Editing an antibody Fv against ribosomal protein uL18

The target is bacterial uL18, a protein of the large ribosomal subunit. Its site spans two helical stretches and the adjoining loops, a surface that mixes charged side chains with nonpolar patches. All structures and binding effects described here are inferred by computation, not observed in experiments.

Target sequence: MKNKKLLKKELRKKRIRSKIQGSDKKPRLSVYRSSKHIYAQVINDSKSETLVSVNDREVKDEKKRSKMEIALESGKIIAQKAIKQKIHEVVFDRNGNKYHGRVKALAEGAREGGLKF

Starting Fv, heavy and light variable domains: VH: EVQLVESGGGLVQPGGSLRLSCAASGFTFSSNRMHWVRQAPGKGLEWVGWIKAEYGLTNYADSVKGRFTISADTSKNTAYLQMNSLRAEDTAVYYCARKDYDYDSPTPQADVLEYWGQGTLVTVSS VL: DIQMTQSPSSLSASVGDRVTITCRASQDIIIYLAWYQQKPGKAPKLLIYSADSLESGVPSRFSGSGSGTDFTLTISSLQPEDFATYYCQQNQDYPWTFGQGTKVEIK

In silico complex, binder last:
């Protein structure tokens, strides 16, 4: 039973990686979400290199922001970091998460910050 | 075709209240920010605030915070600017403005003021 | 707050002239700069976004350049319909702020 869970996780990762590959010119915007936190990275897969990243703790929470607002702002922040490094276009990788909730909010924030995907 | 039409401007005394409307057509209202921008007679442009109705979020310039409230009725594709405790310096033409996002297109979708209404004049005078 | 300073406040030019308007931000705004045109009695019209990207339907004689703190709007050959006031605006951080405007008058 435990081996089936690990195998299913590895097969899902393999399918995602086979469909979503970042490069020097079109790196991968990868989103990781937990129950409490959301993180994102822009990755050059050909060099195994993280180009920019955002941790939701980088969002100042002086106004009791909701988890959705924090995700939206995290998306804006990583887009600004990417554009400062002249990265305008990415491939979005939701790491098996559904495109809704905080993952969708982060993607919308990244687009509002000017990333194309 | 995106269209924005403001209404509700007029003459009001200091300390009074007024509600402006921004009727929108040609896009899904709730998925996009709606901004309010004002321009005092003979002056430049001042950002007032925005609403992102899908997330229930608003933001305001310090000059209006606590006195103005932005809301939306998504079933009517309409945003509202409730202005309370009006002052002479609130006299301006009020615009609503937004970006039309096309999430089916891969083009960059920066949050800018692409579409503007024609504006509605608010005069605060005794 | 990010202050936006335009130069000049006004200028006079002839049809066919090359016109240059500058905009300076009080801090680094990367490329988060837009240019608007406003004619008397009308709403502003977006010309340029992201410092150098031309809005759909805007004539190619308009161009934008710059990054960081210094930005420029150029009209390569001024036309009679370009008589207007021009505003820059930063959209990196709230509150969004506009320059004071540059009035372009035809001689």
């Amino acid at each position: 039973m435990k081996n089936k869970k690990l195998l299913k996780k590895e097969l899902r990762k393999k399918r995602i990686r086979s469909k979503i590959q970042g490069s020097d010119k079109k790196p991968r915007l990868s989103v990781y979400r937990s129950s409490k936190h959301i993180y994102a990275q822009v990755i050059n897969d050909s060099k195994s290199e993280t180009l920019v990243s955002v941790n939701d703790r980088e969002v100042k929470d002086e106004k009791k922001r909701s988890k959705m607002e924090i995700a939206l702002e995290s998306g804006k922040i990583i887009a600004q970091k990417a554009i400062k490094q002249k990265i305008h276009e990415v491939v979005f990788d939701r790491n098996g998460n559904k495109y809704h909730g905080r993952v969708k909010a982060l993607a919308e924030g990244a687009r509002e910050g000017g990333l194309k995907f | 075709e995106v269209q924005l039409v403001e209404s509700g401007g007029g003459l009001v005394q200091p300390g009074g209240s007024l509600r402006l409307s921004c009727a929108a057509s040609g896009f899904t209202f709730s998925s996009n920010r709606m901004h309010w921008v004002r321009q005092a007679p003979g002056k430049g442009l001042e950002w007032v605030g925005w609403i992102k109705a899908e997330y229930g979020l608003t933001n305001y310039a310090d000059s209006v915070k606590g006195r103005f409230t932005i809301s939306a009725d998504t079933s009517k594709n309409t945003a509202y600017l409730q202005m309370n405790s009006l002052r002479a310096e609130d006299t301006a033409v009020y615009y609503c403005a937004r970006k039309d996002y096309d999430y089916d297109s891969p083009t960059p979708q920066a949050d800018v003021l692409e579409y503007w209404g024609q504006g509605t004049l608010v005069t605060v005078s005794s | 707050d990010i202050q936006m300073t335009q130069s000049p406040s006004s200028l006079s030019a002839s049809v066919g002239d090359r016109v240059t308007i500058t905009c300076r931000a009080s801090q680094d705004i990367i490329i988060y700069l837009a240019w608007y045109q406003q004619k008397p009695g009308k709403a502003p019209k977006l010309l340029i976004y992201s410092a150098d990207s031309l809005e759909s339907g805007v004539p190619s004689r308009f161009s934008g350049s710059g990054s960081g703190t210094d930005f420029t709007l150029t009209i390569s050959s001024l036309q009679p319909e370009d008589f207007a006031t021009y505003y820059c605006q930063q959209n990196q951080d709230y509150p969004w702020t506009f320059g004071q405007g540059t009035k372009v008058e035809i001689k």

Residues are numbered sequentially along each chain. Antibody residues are labelled heavy or light, and the others belong to the target. Each mutant is made from the running best, initially the starting Fv, and compared with it.

The first mutant combines heavy D111Y with light Y32N and is predicted to be strongly deleterious. In the starting model, heavy Asp111 of CDR-H3 lies against Glu112, and their backbones share a hydrogen bond despite the like charges. Light Tyr32 of CDR-L1 rests on Gln80 and Gly113 and hydrogen bonds to the glycine backbone. The mutant cannot be placed reliably on the target, and either the added bulk or the lost ring could be responsible.

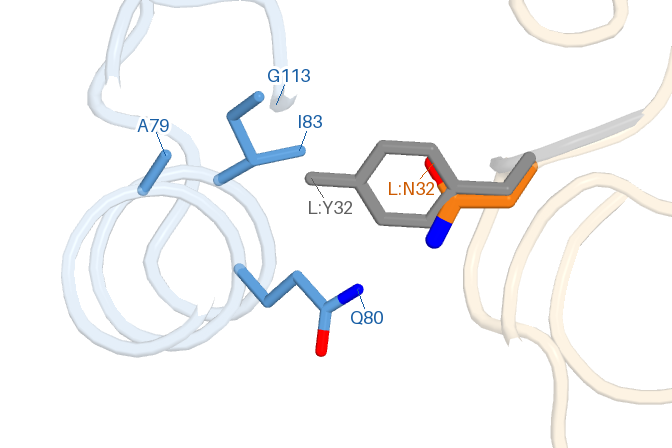
Light Y32N laid onto the earlier pose, with the old side chain gray, the new one orange, and target Ala79, Gln80, Ile83 and Gly113 blue. Only one of the repeated predictions is pictured each time, with dashes for its possible hydrogen bonds; some don't hold up in repeat predictions, and the text doesn't count them.

Heavy Y101R, in CDR-H3, is far inferior by the score. The tyrosine packs against Glu112, so arginine might seem to offer a salt bridge, but no dependable pose emerges. Heavy Arg33 and Lys52 already pair with that glutamate, and a ring may be more useful here than another positive charge.

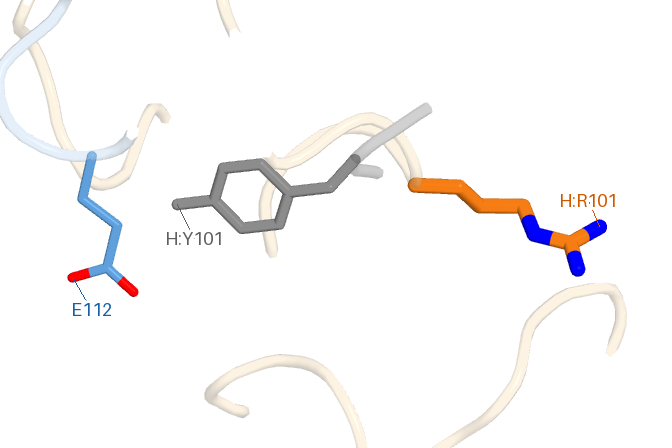
Heavy Y101R on the earlier pose, beside target Glu112.

Together, heavy K52N and light I31V are predicted to be highly deleterious. Heavy Lys52 in CDR-H2 lies along Leu72 and forms salt bridges with Glu108 and Glu112, while light Ile31 in CDR-L1 contacts Ile83. Both replacements are shorter, and asparagine has no charge. The pose becomes uncertain, though neither edit can be singled out.

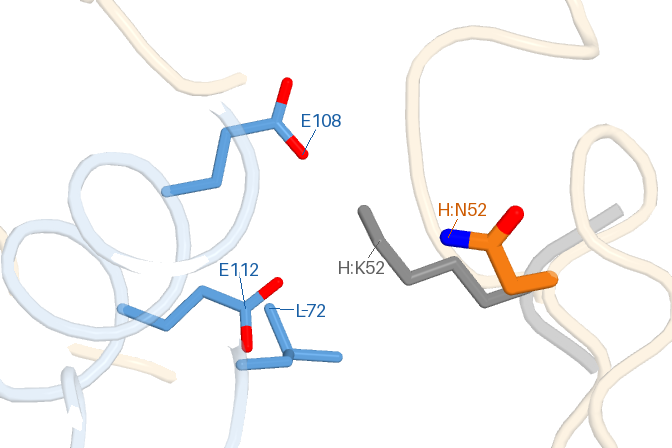
Heavy K52N on the earlier pose, with target Leu72, Glu108 and Glu112.

Light Y32R alone is much inferior by the score, with no convincing placement. Arginine can donate hydrogen bonds, but its flexible, charged side chain is probably a poor substitute for a ring lying on uncharged Gln80 and Gly113.

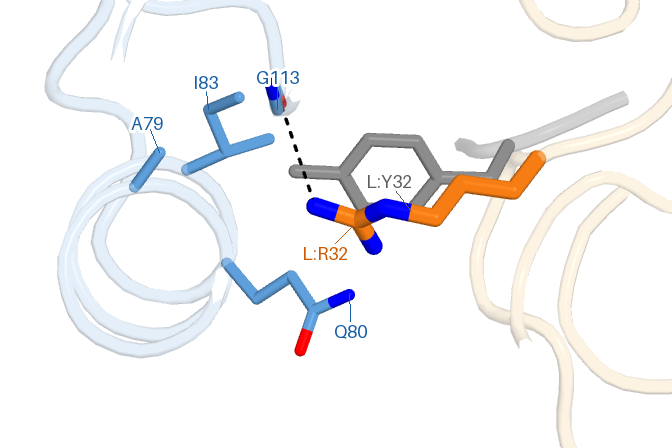
Light Y32R near target Ala79, Gln80, Ile83 and Gly113.

The charge reversal heavy E54R is predicted to be severely deleterious. This CDR-H2 glutamate forms a salt bridge with Lys104 while sitting close to Glu108. Arginine would relieve one repulsion but create another, and the loss of a reliable pose suggests that pairing with the lysine matters more.

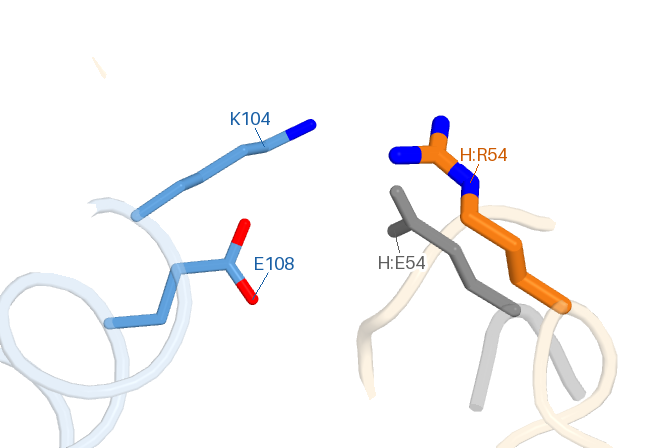
Heavy E54R on the earlier pose, with target Lys104 and Glu108.

Heavy L57Y, also in CDR-H2, is inferior by the score, and by a wide margin. Leucine packs against Glu69. The larger, more rigid tyrosine may not fit there, although the modelled complex is too uncertain to show a clash.

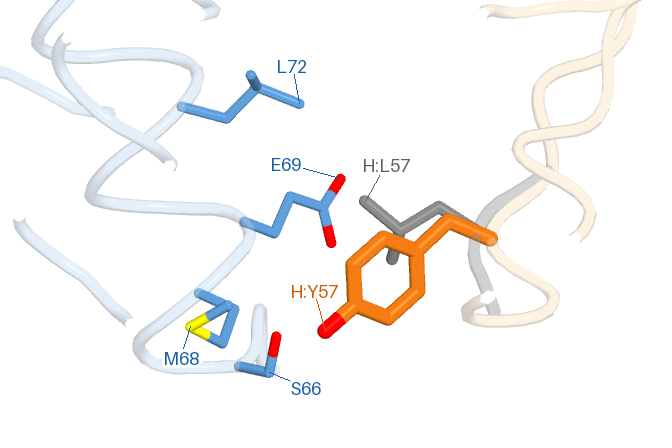
Heavy L57Y on the earlier pose, near target Ser66, Met68, Glu69 and Leu72.

For heavy R33S, the predicted effect is strongly deleterious. The CDR-H1 arginine makes a salt bridge with Glu112, and serine has neither the reach nor the charge to replace it. No trustworthy pose remains, consistent with this pairing being an anchor.

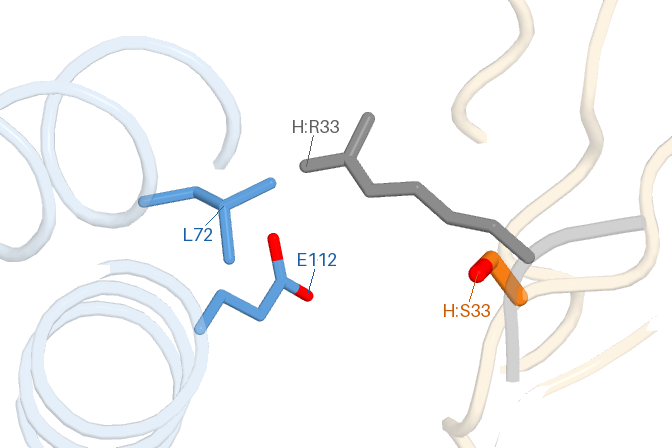
Heavy R33S with target Leu72 and Glu112.

A mutant carrying heavy P108E and light Y32T is far inferior by the score, and its placement is unresolved. Heavy Pro108 rests on Lys116. Glutamate could attract that lysine, but it gives up proline's restraint on CDR-H3, while threonine removes the light-chain ring from Gln80 and Gly113. These effects cannot be separated.

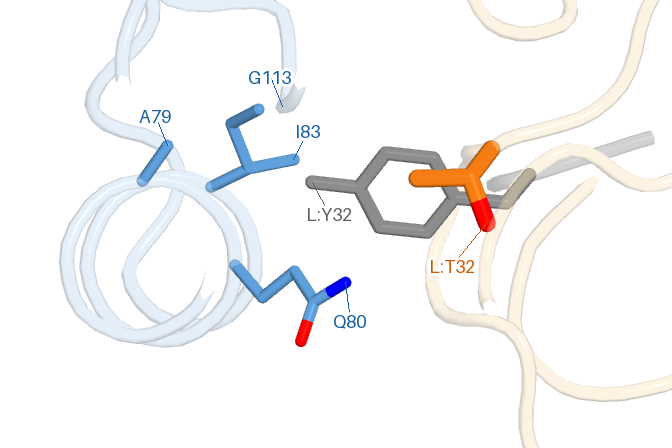
Light Y32T near target Ala79, Gln80, Ile83 and Gly113.

Heavy A110K is predicted to be very deleterious. This CDR-H3 alanine only grazes Arg111, Glu112 and Gly114, yet lysine leaves the complex without a credible pose. A long cationic side chain may be hard to accommodate near Arg111.

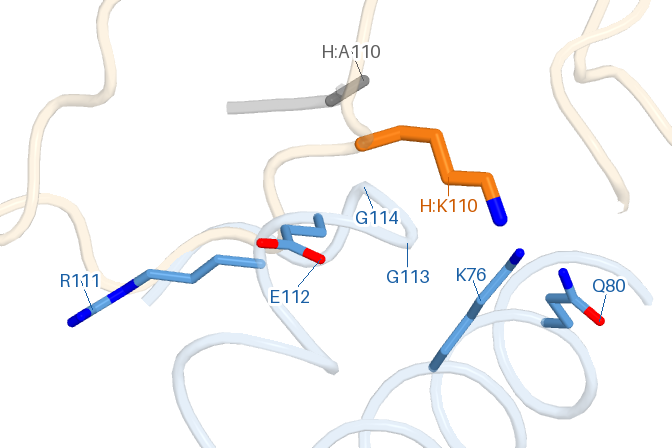
Heavy A110K on the earlier pose, among target Lys76, Gln80, Arg111, Glu112, Gly113 and Gly114.

Light Y94Q, in CDR-L3, is greatly inferior by the score and gives no settled pose. The tyrosine merely brushes Lys76, so its target contacts do not explain the result. It may instead support the antibody's own loops.

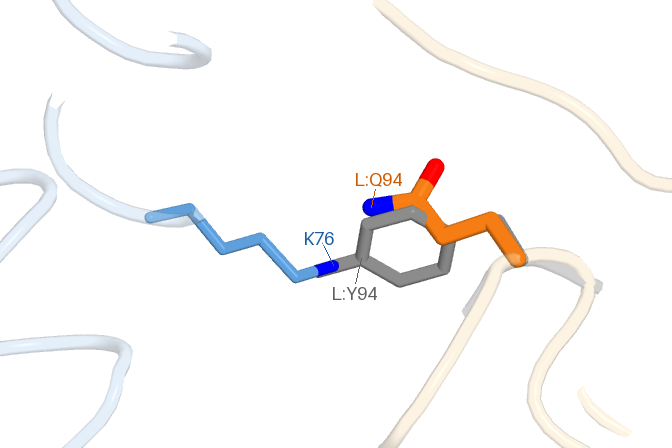
Light Y94Q on the earlier pose, beside target Lys76.

With light I31F, the prediction is strongly deleterious. Isoleucine makes a nonpolar contact with Ile83, whereas the phenylalanine mutant cannot be positioned with confidence. Hydrophobicity alone is evidently not enough here.

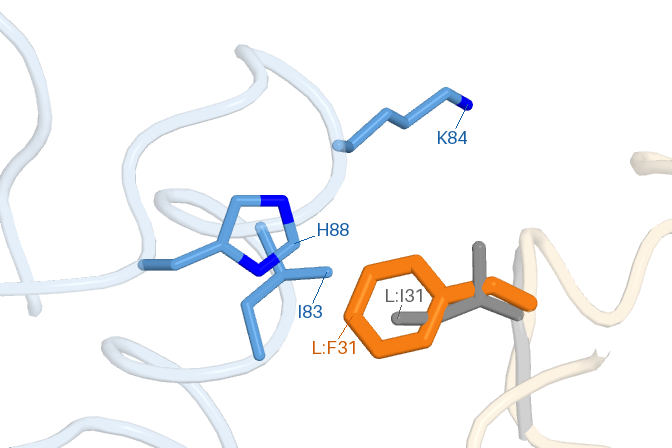
Light I31F on the earlier pose, with target Ile83, Lys84 and His88.

Light Y32W is far inferior by the score, with an unreliable pose. Tryptophan is still aromatic, but it is larger and carries its hydrogen bond donor in a different place. It probably cannot reproduce tyrosine's fit on Gln80 and its bond to Gly113.

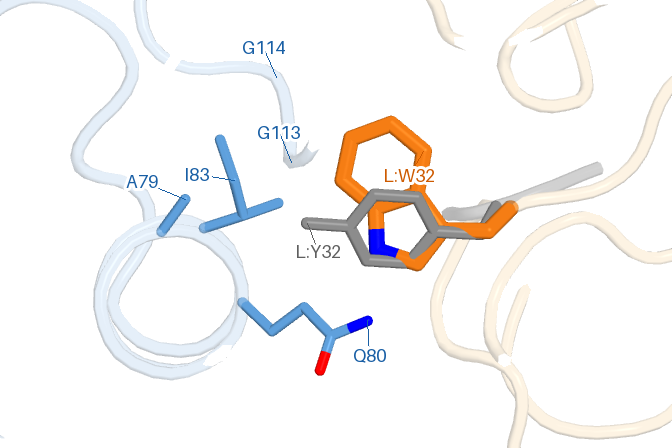
Light Y32W near target Ala79, Gln80, Ile83, Gly113 and Gly114.

Light I31Y is predicted to be beneficial and becomes the running best. Tyrosine keeps the Ile83 contact and also reaches His88. Since phenylalanine fails here, the hydroxyl may make a ring acceptable at this polar edge, though no hydrogen bond is seen. There are costs elsewhere: heavy Asp111 loses its backbone bond to Glu112, and light Ile30 no longer packs on Ile83.

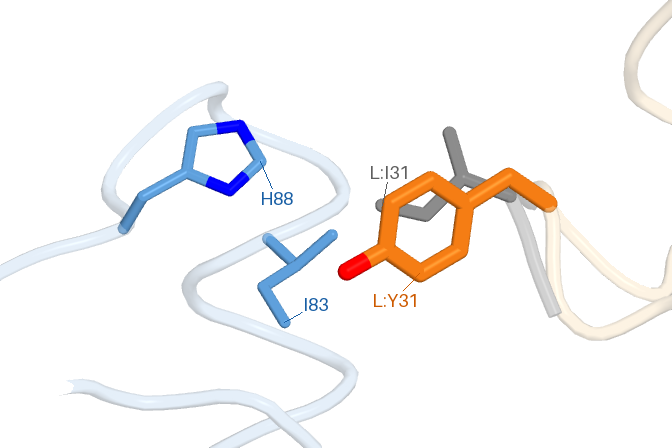
Light I31Y with target Ile83 and His88.

Adding heavy A110V and light D52S gives a mutant that is superior by the score, and both edits are carried forward. Heavy Ala110 has no steady target contact in the preceding model, but valine packs on Gly114. A compact nonpolar group plausibly suits the exposed glycine backbone better than lysine does. Light position 52, in CDR-L2, has no stable target contact before or after the edit.

Elsewhere, heavy Asp111 regains its backbone bond to Glu112 while their charges move apart. Light Ile30 returns to Ile83, and light Asp93 gains a salt bridge with Lys76. Valine offers the more direct explanation, but neither edit is tested alone.

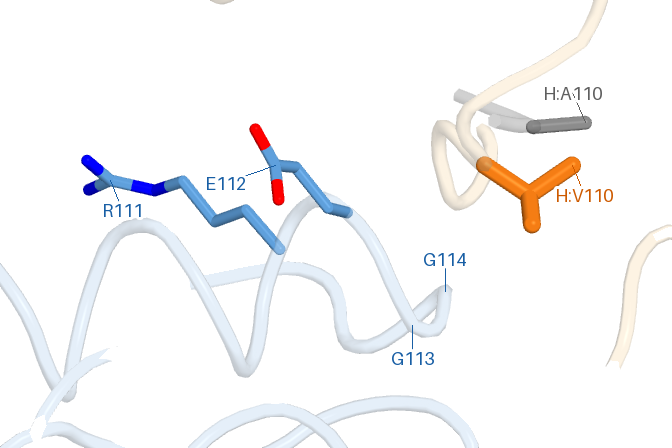
Heavy A110V with target Arg111, Glu112, Gly113 and Gly114.

The pair heavy Y55N and light Y31F is predicted to be sharply deleterious, leaving no dependable pose. Heavy Tyr55 in CDR-H2 covers Met68, Ala105 and Glu108 and hydrogen bonds to the glutamate, a span asparagine is unlikely to match. Light Tyr31 loses its hydroxyl beside Ile83 and His88. Phenylalanine has already fared badly there, so the heavy edit cannot be assigned the loss.

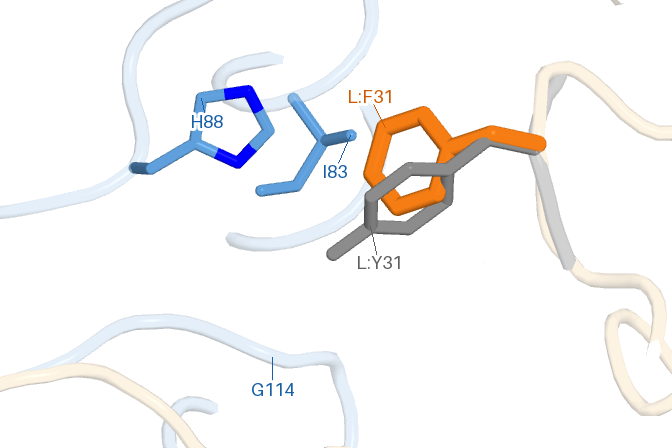
Light Y31F on the earlier pose, with target Ile83, His88 and Gly114.

Light Y32F is inferior by the score, though less drastically than the other replacements at this position. The ring still rests on Gln80 and Gly113, but the hydrogen bond to Gly113 goes with the hydroxyl. Heavy Asp111 also loses its packing and backbone bond with Glu112, light Ile30 leaves Ile83, and light Asp93 nears the like-charged Glu73. The ring thus appears to hold the pose, with the hydroxyl refining it.

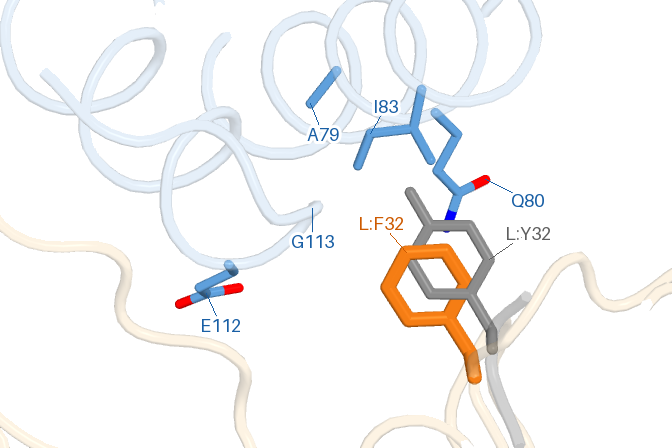
Light Y32F among target Ala79, Gln80, Ile83, Glu112 and Gly113.

Light Y31I, which restores the starting residue, is predicted to be beneficial and is retained. Isoleucine keeps Ile83 and gives up His88. Heavy Arg33 now packs on Glu112 and light Gln92 gains a hydrogen bond to Gln80, although light Asp93 approaches Glu73. The preference at light position 31 has reversed since heavy Val110 and light Ser52 arrived, which suggests that an early gain is worth retesting after other edits.

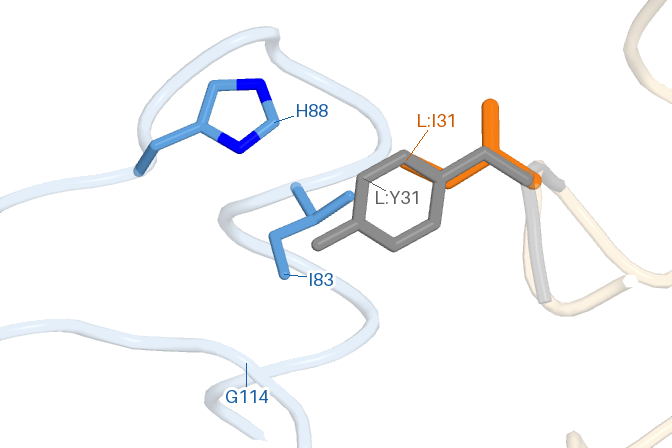
Light Y31I with target Ile83, His88 and Gly114.

This mutant is the overall best. It differs from the start only by heavy A110V and light D52S, yet it is far superior by the score and its interface is modelled with confidence.

Final Fv: VH: EVQLVESGGGLVQPGGSLRLSCAASGFTFSSNRMHWVRQAPGKGLEWVGWIKAEYGLTNYADSVKGRFTISADTSKNTAYLQMNSLRAEDTAVYYCARKDYDYDSPTPQVDVLEYWGQGTLVTVSS VL: DIQMTQSPSSLSASVGDRVTITCRASQDIIIYLAWYQQKPGKAPKLLIYSASSLESGVPSRFSGSGSGTDFTLTISSLQPEDFATYYCQQNQDYPWTFGQGTKVEIK

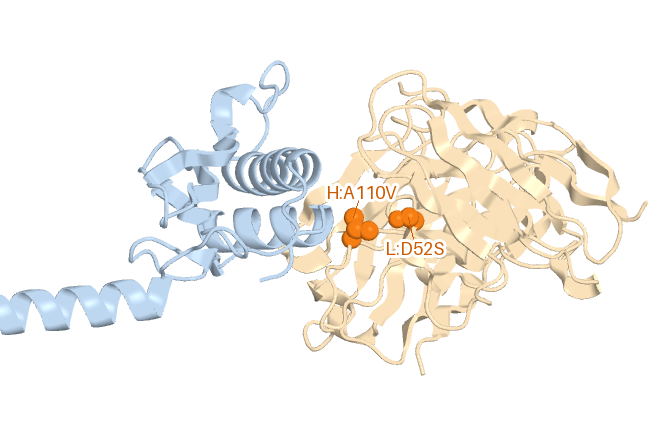
The final complex, with the target pale blue, the Fv pale orange and the side chains that differ from the start as orange spheres.

The predictions favor a heavy chain that matches the target's charges: Arg33 and Lys52 facing Glu112, Lys52 also reaching Glu108, and Glu54 facing Lys104. Around these they favor the packing of heavy Tyr55, Leu57, Tyr101 and Pro108, the backbone bond of heavy Asp111, and a compact nonpolar residue such as heavy Val110 over Gly113 and Gly114. Support for heavy positions 52, 55, 108 and 111, and for that valine, comes only from contacts and paired edits.

On the light chain, the predictions favor Tyr32, with both its ring and its hydroxyl, and Ile30 and Ile31 against Ile83. Light Asp28 and Asp93 pair with Lys84 and Lys76, and light Gln92 bonds to Gln80. The changes they disfavor are removing or reversing paired charges, adding positive charge at heavy 101 or 110, placing tyrosine at heavy 57 or phenylalanine at light 31, and swapping light Tyr94 for glutamine, however slight its contact appears.